# Side-chain substitutions in a minibinder for an Rrf2 family regulator

The target is a bacterial Rrf2 family transcriptional regulator.

Target sequence: MAALLKMSEATALGLHAMVLAARARGAISAPALAEELRASGAHVAKVLHALTRAGLLESKRGPGGGYILARSASKTTLLEVYETLEGSVRRDGCLFAKPVCEQIGCILGSLVERVRNEVIEYLATTTLEDAANGPRR

Starting binder sequence: DEDEDDSPFFRFLRFFLRDFFGDFLKSRFGITEEEVFSFVRDGGMKESFDLVEVIVILRIRKRSQ

Modelled complex:
Amino acid sequence: MAALLKMSEATALGLHAMVLAARARGAISAPALAEELRASGAHVAKVLHALTRAGLLESKRGPGGGYILARSASKTTLLEVYETLEGSVRRDGCLFAKPVCEQIGCILGSLVERVRNEVIEYLATTTLEDAANGPRR
Amino acid sequence: DEDEDDSPFFRFLRFFLRDFFGDFLKSRFGITEEEVFSFVRDGGMKESFDLVEVIVILRIRKRSQ
Repeated sequence: MAALLKMSEATALGLHAMVLAARARGAISAPALAEELRASGAHVAKVLHALTRAGLLESKRGPGGGYILARSASKTTLLEVYETLEGSVRRDGCLFAKPVCEQIGCILGSLVERVRNEVIEYLATTTLEDAANGPRR
Repeated sequence: DEDEDDSPFFRFLRFFLRDFFGDFLKSRFGITEEEVFSFVRDGGMKESFDLVEVIVILRIRKRSQ
């Protein structure tokens, strides 16, 4: 069955790593991230490299080096991170011929579409700053 | 069982659901973060899951209860 909004381990690592970088007061090293995420150094390094290539992170050399956000946490959305790691998402309409179809498939299709659109909108409007600070209420 | 809960995948899931996505789930879908976490964990989803699929299934289950 085609994926509706897949969340892979790589994407989970990337989202979490970006939020940790948003919380840091300076650069955070790949080993420190691997320890915090309880993930292999090789896996974390691969994810960080992808995020750096996409311009979401920068690597810093020297003492106190590591990774920092390339852009303000308030200007980087969860959807941007997701799409870097999973590929672009599409916002599709109803997949069935007519919304007036009385079959259960048409009803389920409308529910799936609504849920998907709401989740994508949430990711598109939630920034790393929002995620790093937790619930505002 | 407890070792799976400490994997990077489940640590992210717990962080994500607990701290901000949980309010969205509750307000928009009437689903708790624990329901999503338990469904993913008990379903043996160790490397990936489909977030929309999980939400749809849980919504259907709540309406049938």

Nothing here is measured: the structures and outcomes all come from a predictive model.

## 1. What does F15Y+R28S+L51E do to the starting design?

The variant scores far below its parent, the starting design. In the parent's first helix, Phe15 lies against target His16, Val19 and Arg23, and Arg28 forms a salt bridge with target Glu118. Binder Leu51, in the third helix, makes a backbone hydrogen bond to target Leu5. The model cannot place the variant reliably, so the cause remains open.

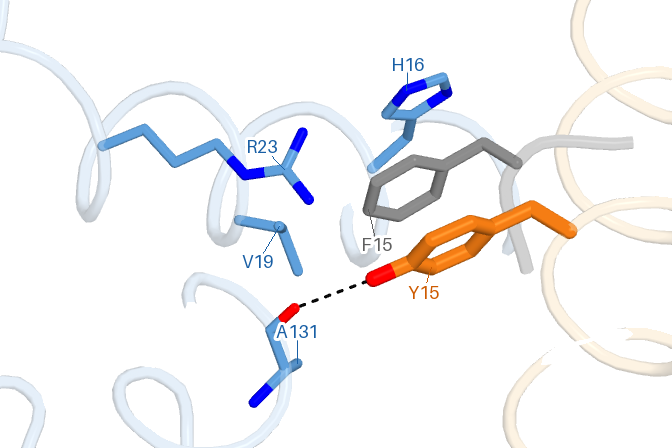
F15Y, with the old side chain in gray, the new one in orange, and target His16, Val19, Arg23 and Ala131 in blue. Each close-up shows one of several predicted models, with close polar atoms joined by dashes; only those that persist from model to model count as bonds in the text.

## 2. How does F15W+D19E+I60E compare with the parent?

It scores about the same and is not kept. Binder Trp15 retains target His16 but loses Val19 and Arg23. Binder Glu19, longer than the original aspartate, forms a salt bridge with that arginine, while Glu60 gives up isoleucine's hydrophobic contact with target Leu111. The gains and losses may cancel.

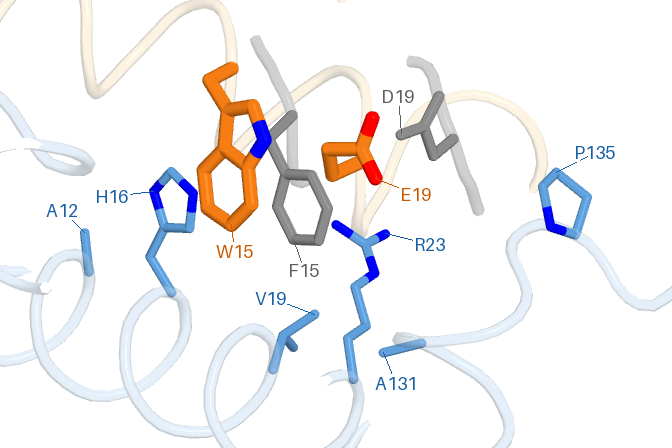
F15W+D19E beside target His16, Val19 and Arg23.

## 3. What happens with D19N+S48M+I55L?

This variant is far less likely to bind, by the model. The parent's Asp19 only grazes the target, its strand residue Ser48 meets target Lys6 and Ser8, and its Ile55 rests on target Val115. With no dependable structure for the variant, the contacts cannot explain the drop.

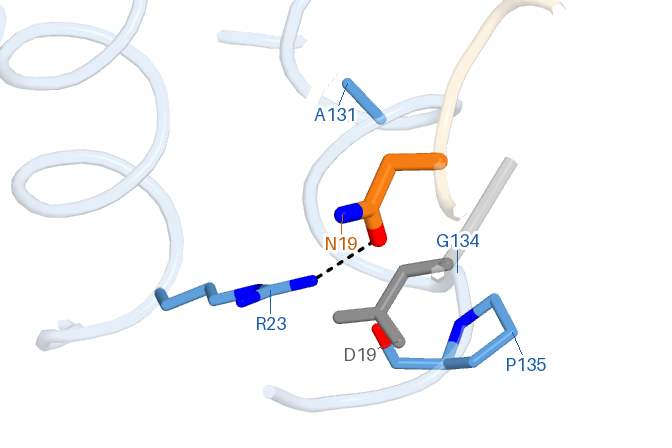
D19N near target Arg23, Ala131 and Pro135.

## 4. What does D19E do alone?

Predicted binding is essentially unchanged, and the parent stays. This time binder Glu19 finds no lasting partner. Its earlier salt bridge with target Arg23 therefore seems to depend on context, and lengthening the acidic side chain is not enough to secure it.

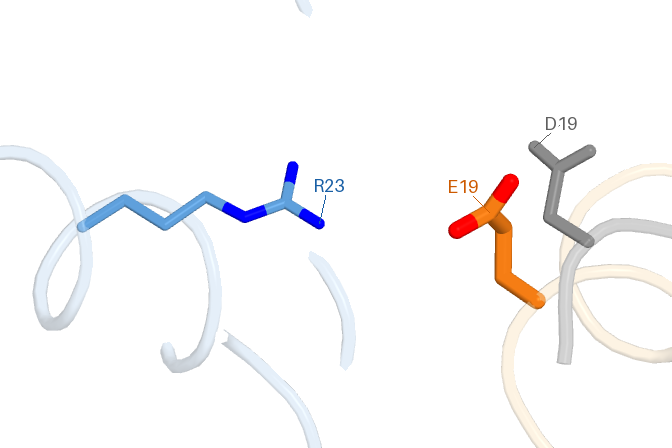
D19E near target Arg23, with the old binder overlaid on the new pose.

## 5. How does the interface respond to F9R+S48Q+D50W?

The modelled interface deteriorates. In the binder's first helix, Arg9 only brushes target Glu9, where phenylalanine sits closely, so opposite charges do not guarantee a salt bridge. On the binder's strand, Gln48 loses target Ser8, and Trp50 lacks aspartate's hydrogen bonds to the backbone of target Leu4 and Leu5. The whole binder also shifts, and no single substitution can be blamed.

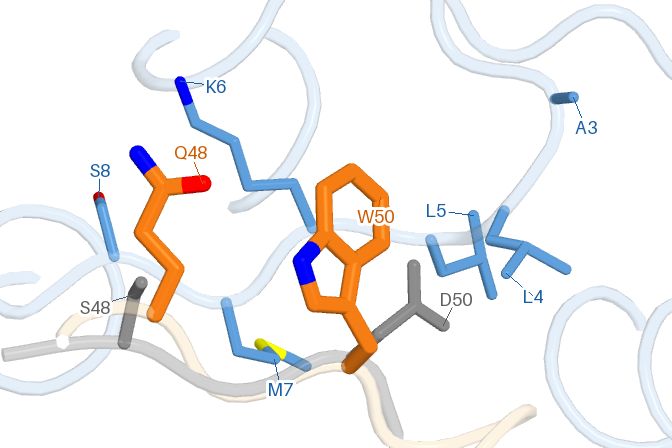
S48Q+D50W along the target segment from Ala3 to Ser8.

## 6. What is the effect of F15W by itself?

The variant scores level with the parent and is set aside. Binder Trp15 covers target His16 and Val19, as phenylalanine does, but no longer meets target Arg23. The site appears to have room for a larger aromatic ring without rewarding it in this parent.

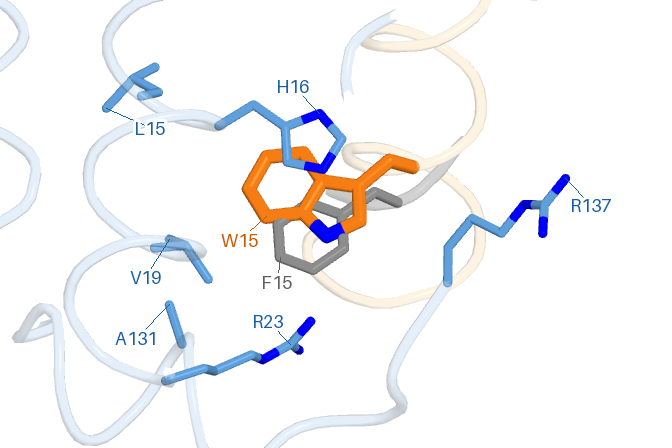
F15W among target Leu15, His16, Val19 and Arg23.

## 7. Where does F9L+R28P+D50N leave the binder?

It is predicted to bind much more weakly. Binder Leu9 only skims target Glu9, Pro28 cannot form the salt bridge to target Glu118, and Asn50 loses the hydrogen bonds to target Leu4 and Leu5. Proline also lacks the backbone NH that a helix uses for hydrogen bonding. Any of these could contribute.

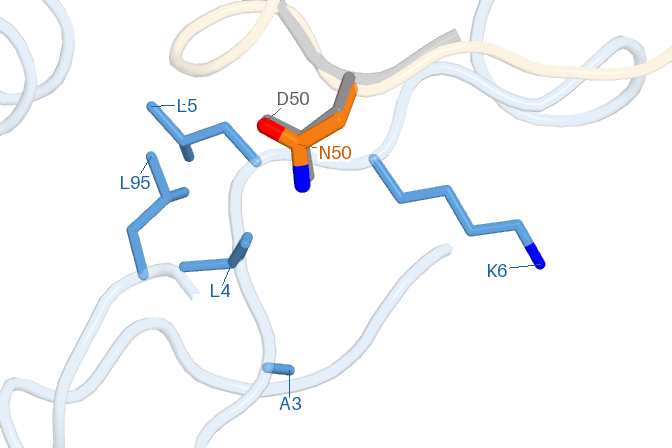
D50N beside target Leu4, Leu5 and Lys6.

## 8. How does D23Y fare?

The modelled interface holds steady, and the parent is retained. Binder Asp23, in the first helix, has only a glancing contact with target Pro135, and tyrosine is similarly loose against target Arg136 and Arg137. The target's tail probably offers the ring no pocket to fill.

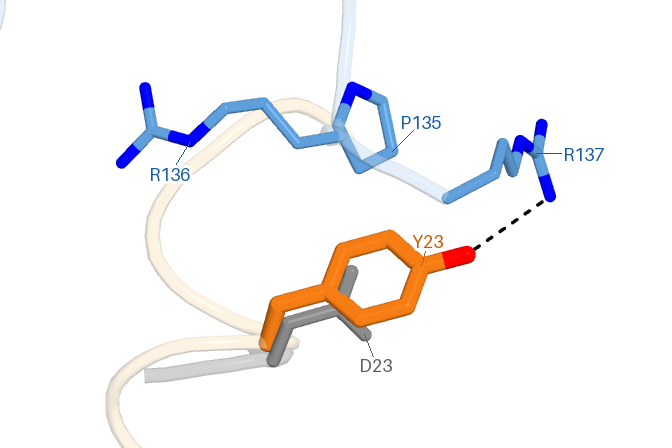
D23Y near target Pro135, Arg136 and Arg137.

## 9. What follows from V56S?

By the model, the variant is about as likely to bind as the parent, which stays. Binder Val56, in the third helix, nestles against target Leu111, Val112 and Val115, whereas the small, polar serine hardly reaches this hydrophobic patch. The contacts do not explain why the loss is tolerated.

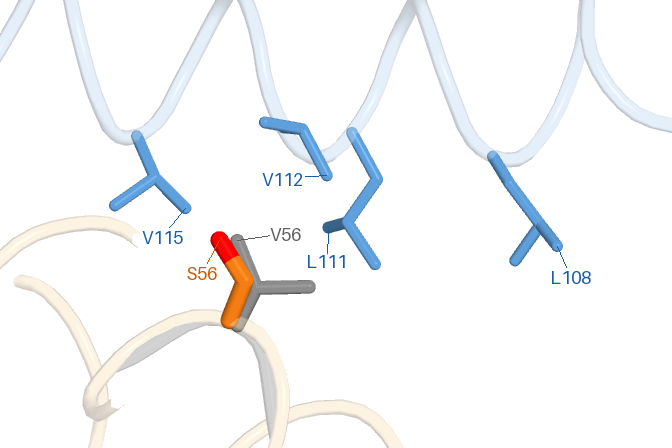
V56S facing target Leu111, Val112 and Val115.

## 10. What does F24L do?

The variant is predicted to bind more tightly and becomes the parent. In the binder's first helix, Leu24 keeps phenylalanine's contacts with target Val119 and Tyr122 but drops the one with Glu118. A smaller aliphatic side chain may fit the hydrophobic pair better and let the helix settle. Consistent with this, contacts shift farther along: binder Phe9 gains target Ser8 and binder Phe16 gains target Ala12, while binder Phe15 loses target Val19.

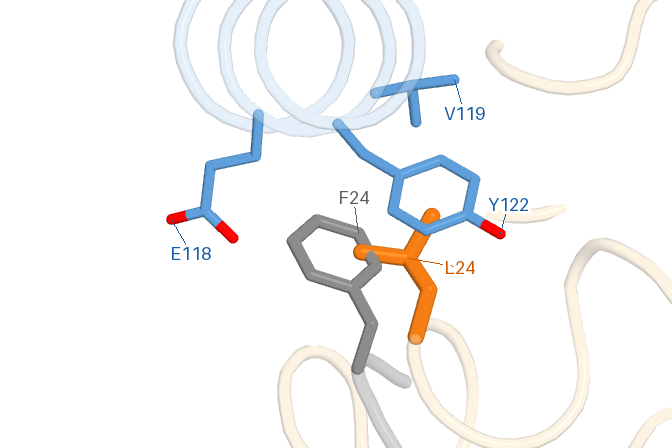
F24L beside target Glu118, Val119 and Tyr122.

## 11. How does F49M+D50I+I55T compare with the new parent?

It scores far below it. In the parent's strand, Phe49 engages target Met7 through both backbone and side chain, and Asp50 hydrogen-bonds to the target backbone, which an isoleucine side chain cannot do. Threonine at binder position 55 would put a hydroxyl near hydrophobic target Val115. These are only possible causes, since the variant has no trustworthy placement.

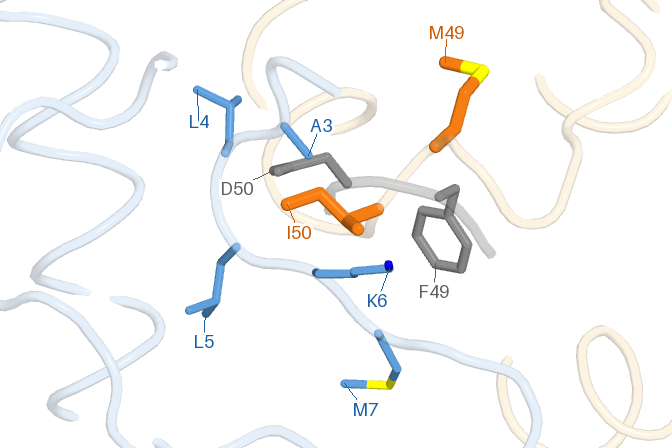
F49M+D50I along the target segment from Ala3 to Met7.

## 12. What happens with F20V?

The modelled interface deteriorates. In this parent, Phe20 reaches from the first helix to target Leu15, His16, Val19 and Leu78. Valine keeps the backbone hydrogen bond to target Tyr122 but none of that packing, probably leaving a largely hydrophobic patch underfilled in this variant.

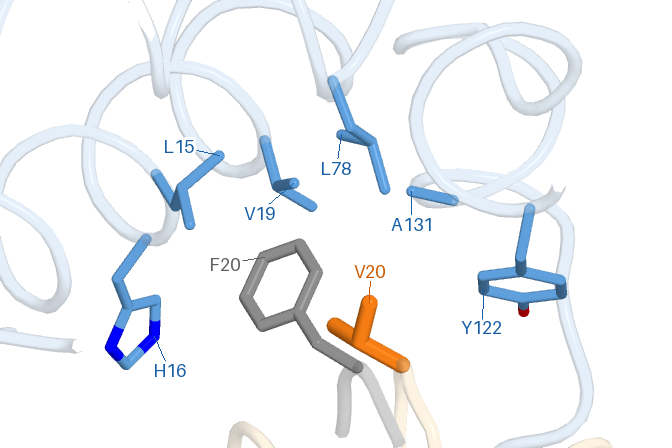
F20V among target Leu15, His16, Val19, Leu78 and Tyr122.

## 13. What is the effect of S27R?

Predicted binding stays about where it is, so the substitution is not adopted. Neither serine nor arginine at this position in the binder's first helix keeps in touch with the target, and the added charge apparently has nothing to pair with.

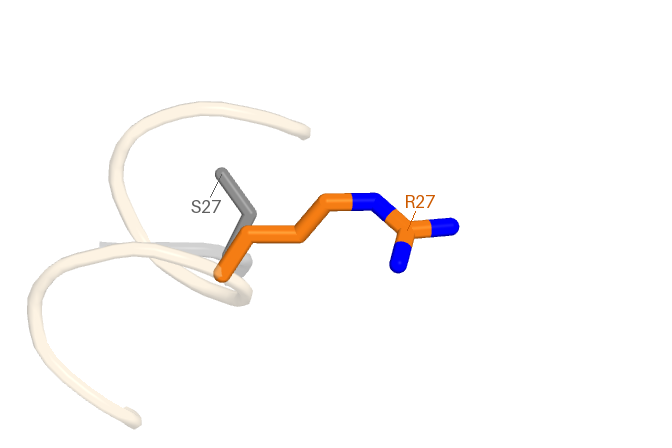
S27R, with no target residue close enough to draw.

## 14. How does F20L fare?

By the model, it is less likely to bind than the parent. Binder Leu20 reaches target Leu78 and Ala131 and preserves the backbone bond to target Tyr122, but loses target Leu15, His16 and Val19. Binder Phe15 picks up the last two, apparently without making up for the missing ring.

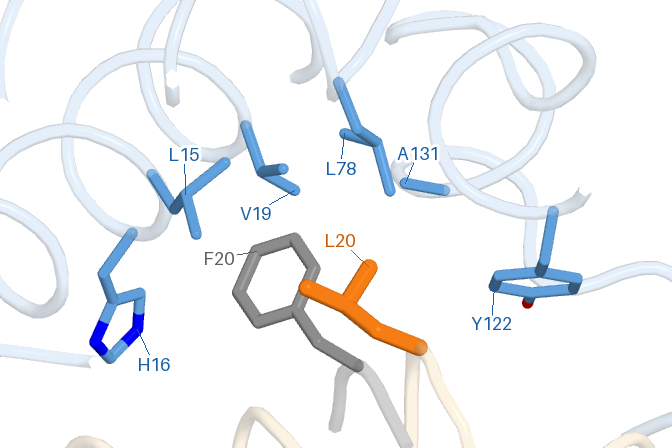
F20L among target Leu15, Val19, Leu78 and Ala131.

## 15. What comes of F20V+F49Y+I60A?

The variant is predicted to bind far more weakly. Binder Val20 again lacks the ring's packing, and Ala60 falls short of target Leu111, while binder Tyr49 maintains the contacts with target Met7. The drop exceeds that of F20V alone, suggesting an added cost from F49Y, I60A or both.

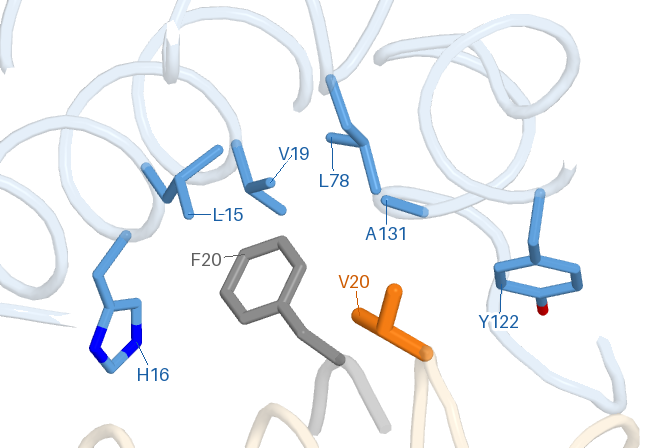
F20V facing target Leu15, His16, Val19 and Leu78.

## 16. How does the interface respond to D23P?

The variant scores below the parent. Binder Asp23 has no persistent target contact here, and proline merely grazes target Tyr122, so the contacts explain little. Since tyrosine is tolerated at this position in the earlier parent, the likely cause is proline's tendency to disturb a helix.

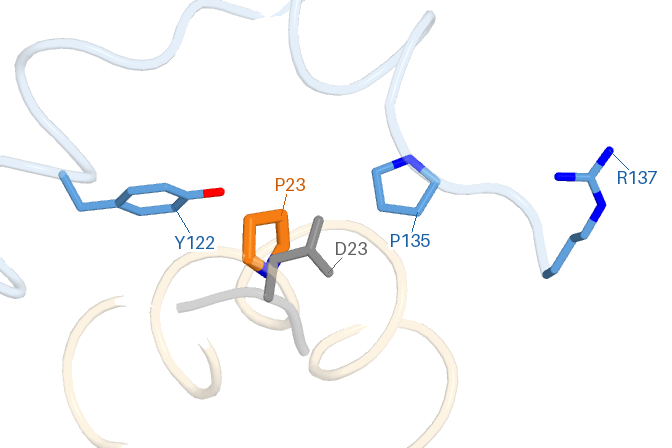
D23P near target Tyr122, Pro135 and Arg137.

## 17. What does F9L do alone?

It is inferior by the score. Binder Phe9 lies against target Ser8 and Glu9, whereas leucine makes only faint contact, and binder Phe12 and Phe16 change partners nearby. Arginine also sits loosely at this position, which suggests that a broad, flat ring suits the surface.

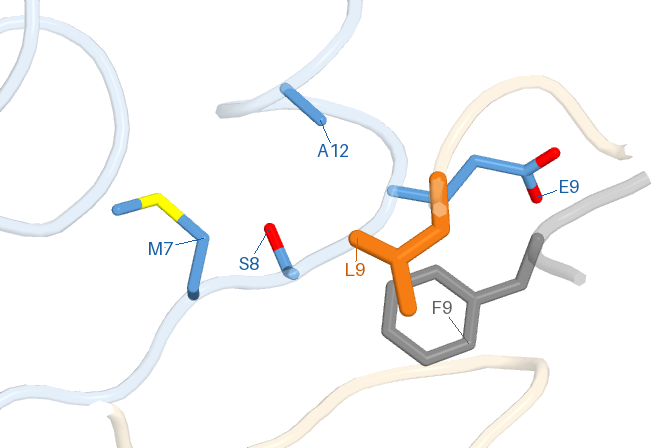
F9L beside target Met7, Ser8, Glu9 and Ala12.

## 18. What happens with F12N+F15W+F20V?

The modelled interface improves, and the variant replaces the parent. Binder Asn12 keeps phenylalanine's contacts with target Ala12, Leu13 and Leu37, and its amide adds hydrogen bonds to target His16 and the backbone of Leu37. Where binder Phe15 only brushes target His16, Trp15 spreads over target Leu15, His16 and Val19, much of the patch that binder Val20 leaves uncovered.

Alone, F20V lowers the score, and F15W is neutral in the starting design. Tryptophan may thus take over the job of binder Phe20 while asparagine adds polar anchoring. F12N is never tested alone, so the credit belongs to the combination.

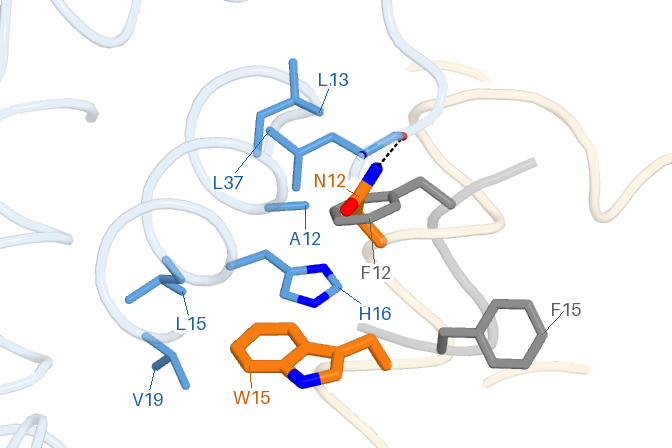
F12N+F15W against target Ala12, Leu13, Leu15, His16, Val19 and Leu37.

## The best design and what this target wants

The best design carries F12N+F15W+F20V+F24L and scores far above the start, with a confidently modelled interface.

Final sequence: DEDEDDSPFFRNLRWFLRDVFGDLLKSRFGITEEEVFSFVRDGGMKESFDLVEVIVILRIRKRSQ

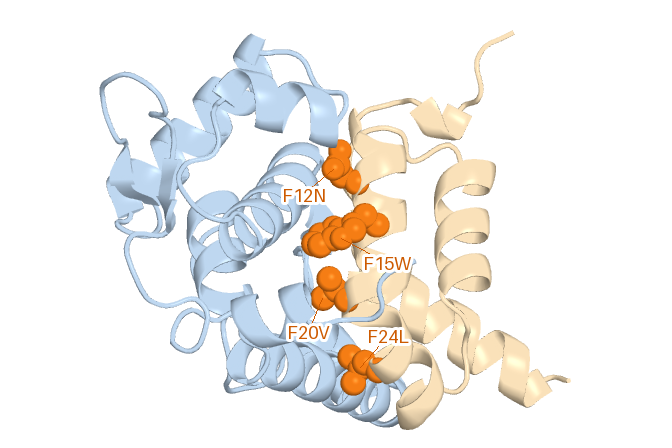
The final complex, with the target in pale blue, the binder in pale orange and the side chains of F12N+F15W+F20V+F24L as orange spheres.

Along the binder's first helix, the predictions favor a large aromatic side chain over target Leu15, His16 and Val19. Binder Phe20 can supply it, but the best arrangement has Trp15 together with a small Val20 and a hydrogen-bonding Asn12. They also favor phenylalanine at binder position 9, against target Ser8 and Glu9, and leucine at position 24, against target Val119 and Tyr122.

The best design retains backbone pairing between binder residues 47 to 51 and the target's N-terminal segment, with binder Phe49 on target Met7 and binder Asp50 bonded to target Leu4 and Leu5. It also keeps the salt bridge from binder Arg28 to target Glu118. Every variant that alters these features scores lower, though each carries several substitutions. Hydrophobic binder residues Phe21, Phe29, Val52, Ile55, Val56 and Ile60 cover the target helix from Leu111 to Tyr122, with some tolerance for polar side chains at binder positions 56 and 60.

The predictions argue against proline in the binder's first helix, leucine at its position 9, and shrinking its Phe20 without compensating changes nearby. Larger side chains at the peripheral binder positions 19, 23 and 27 bring no predicted benefit.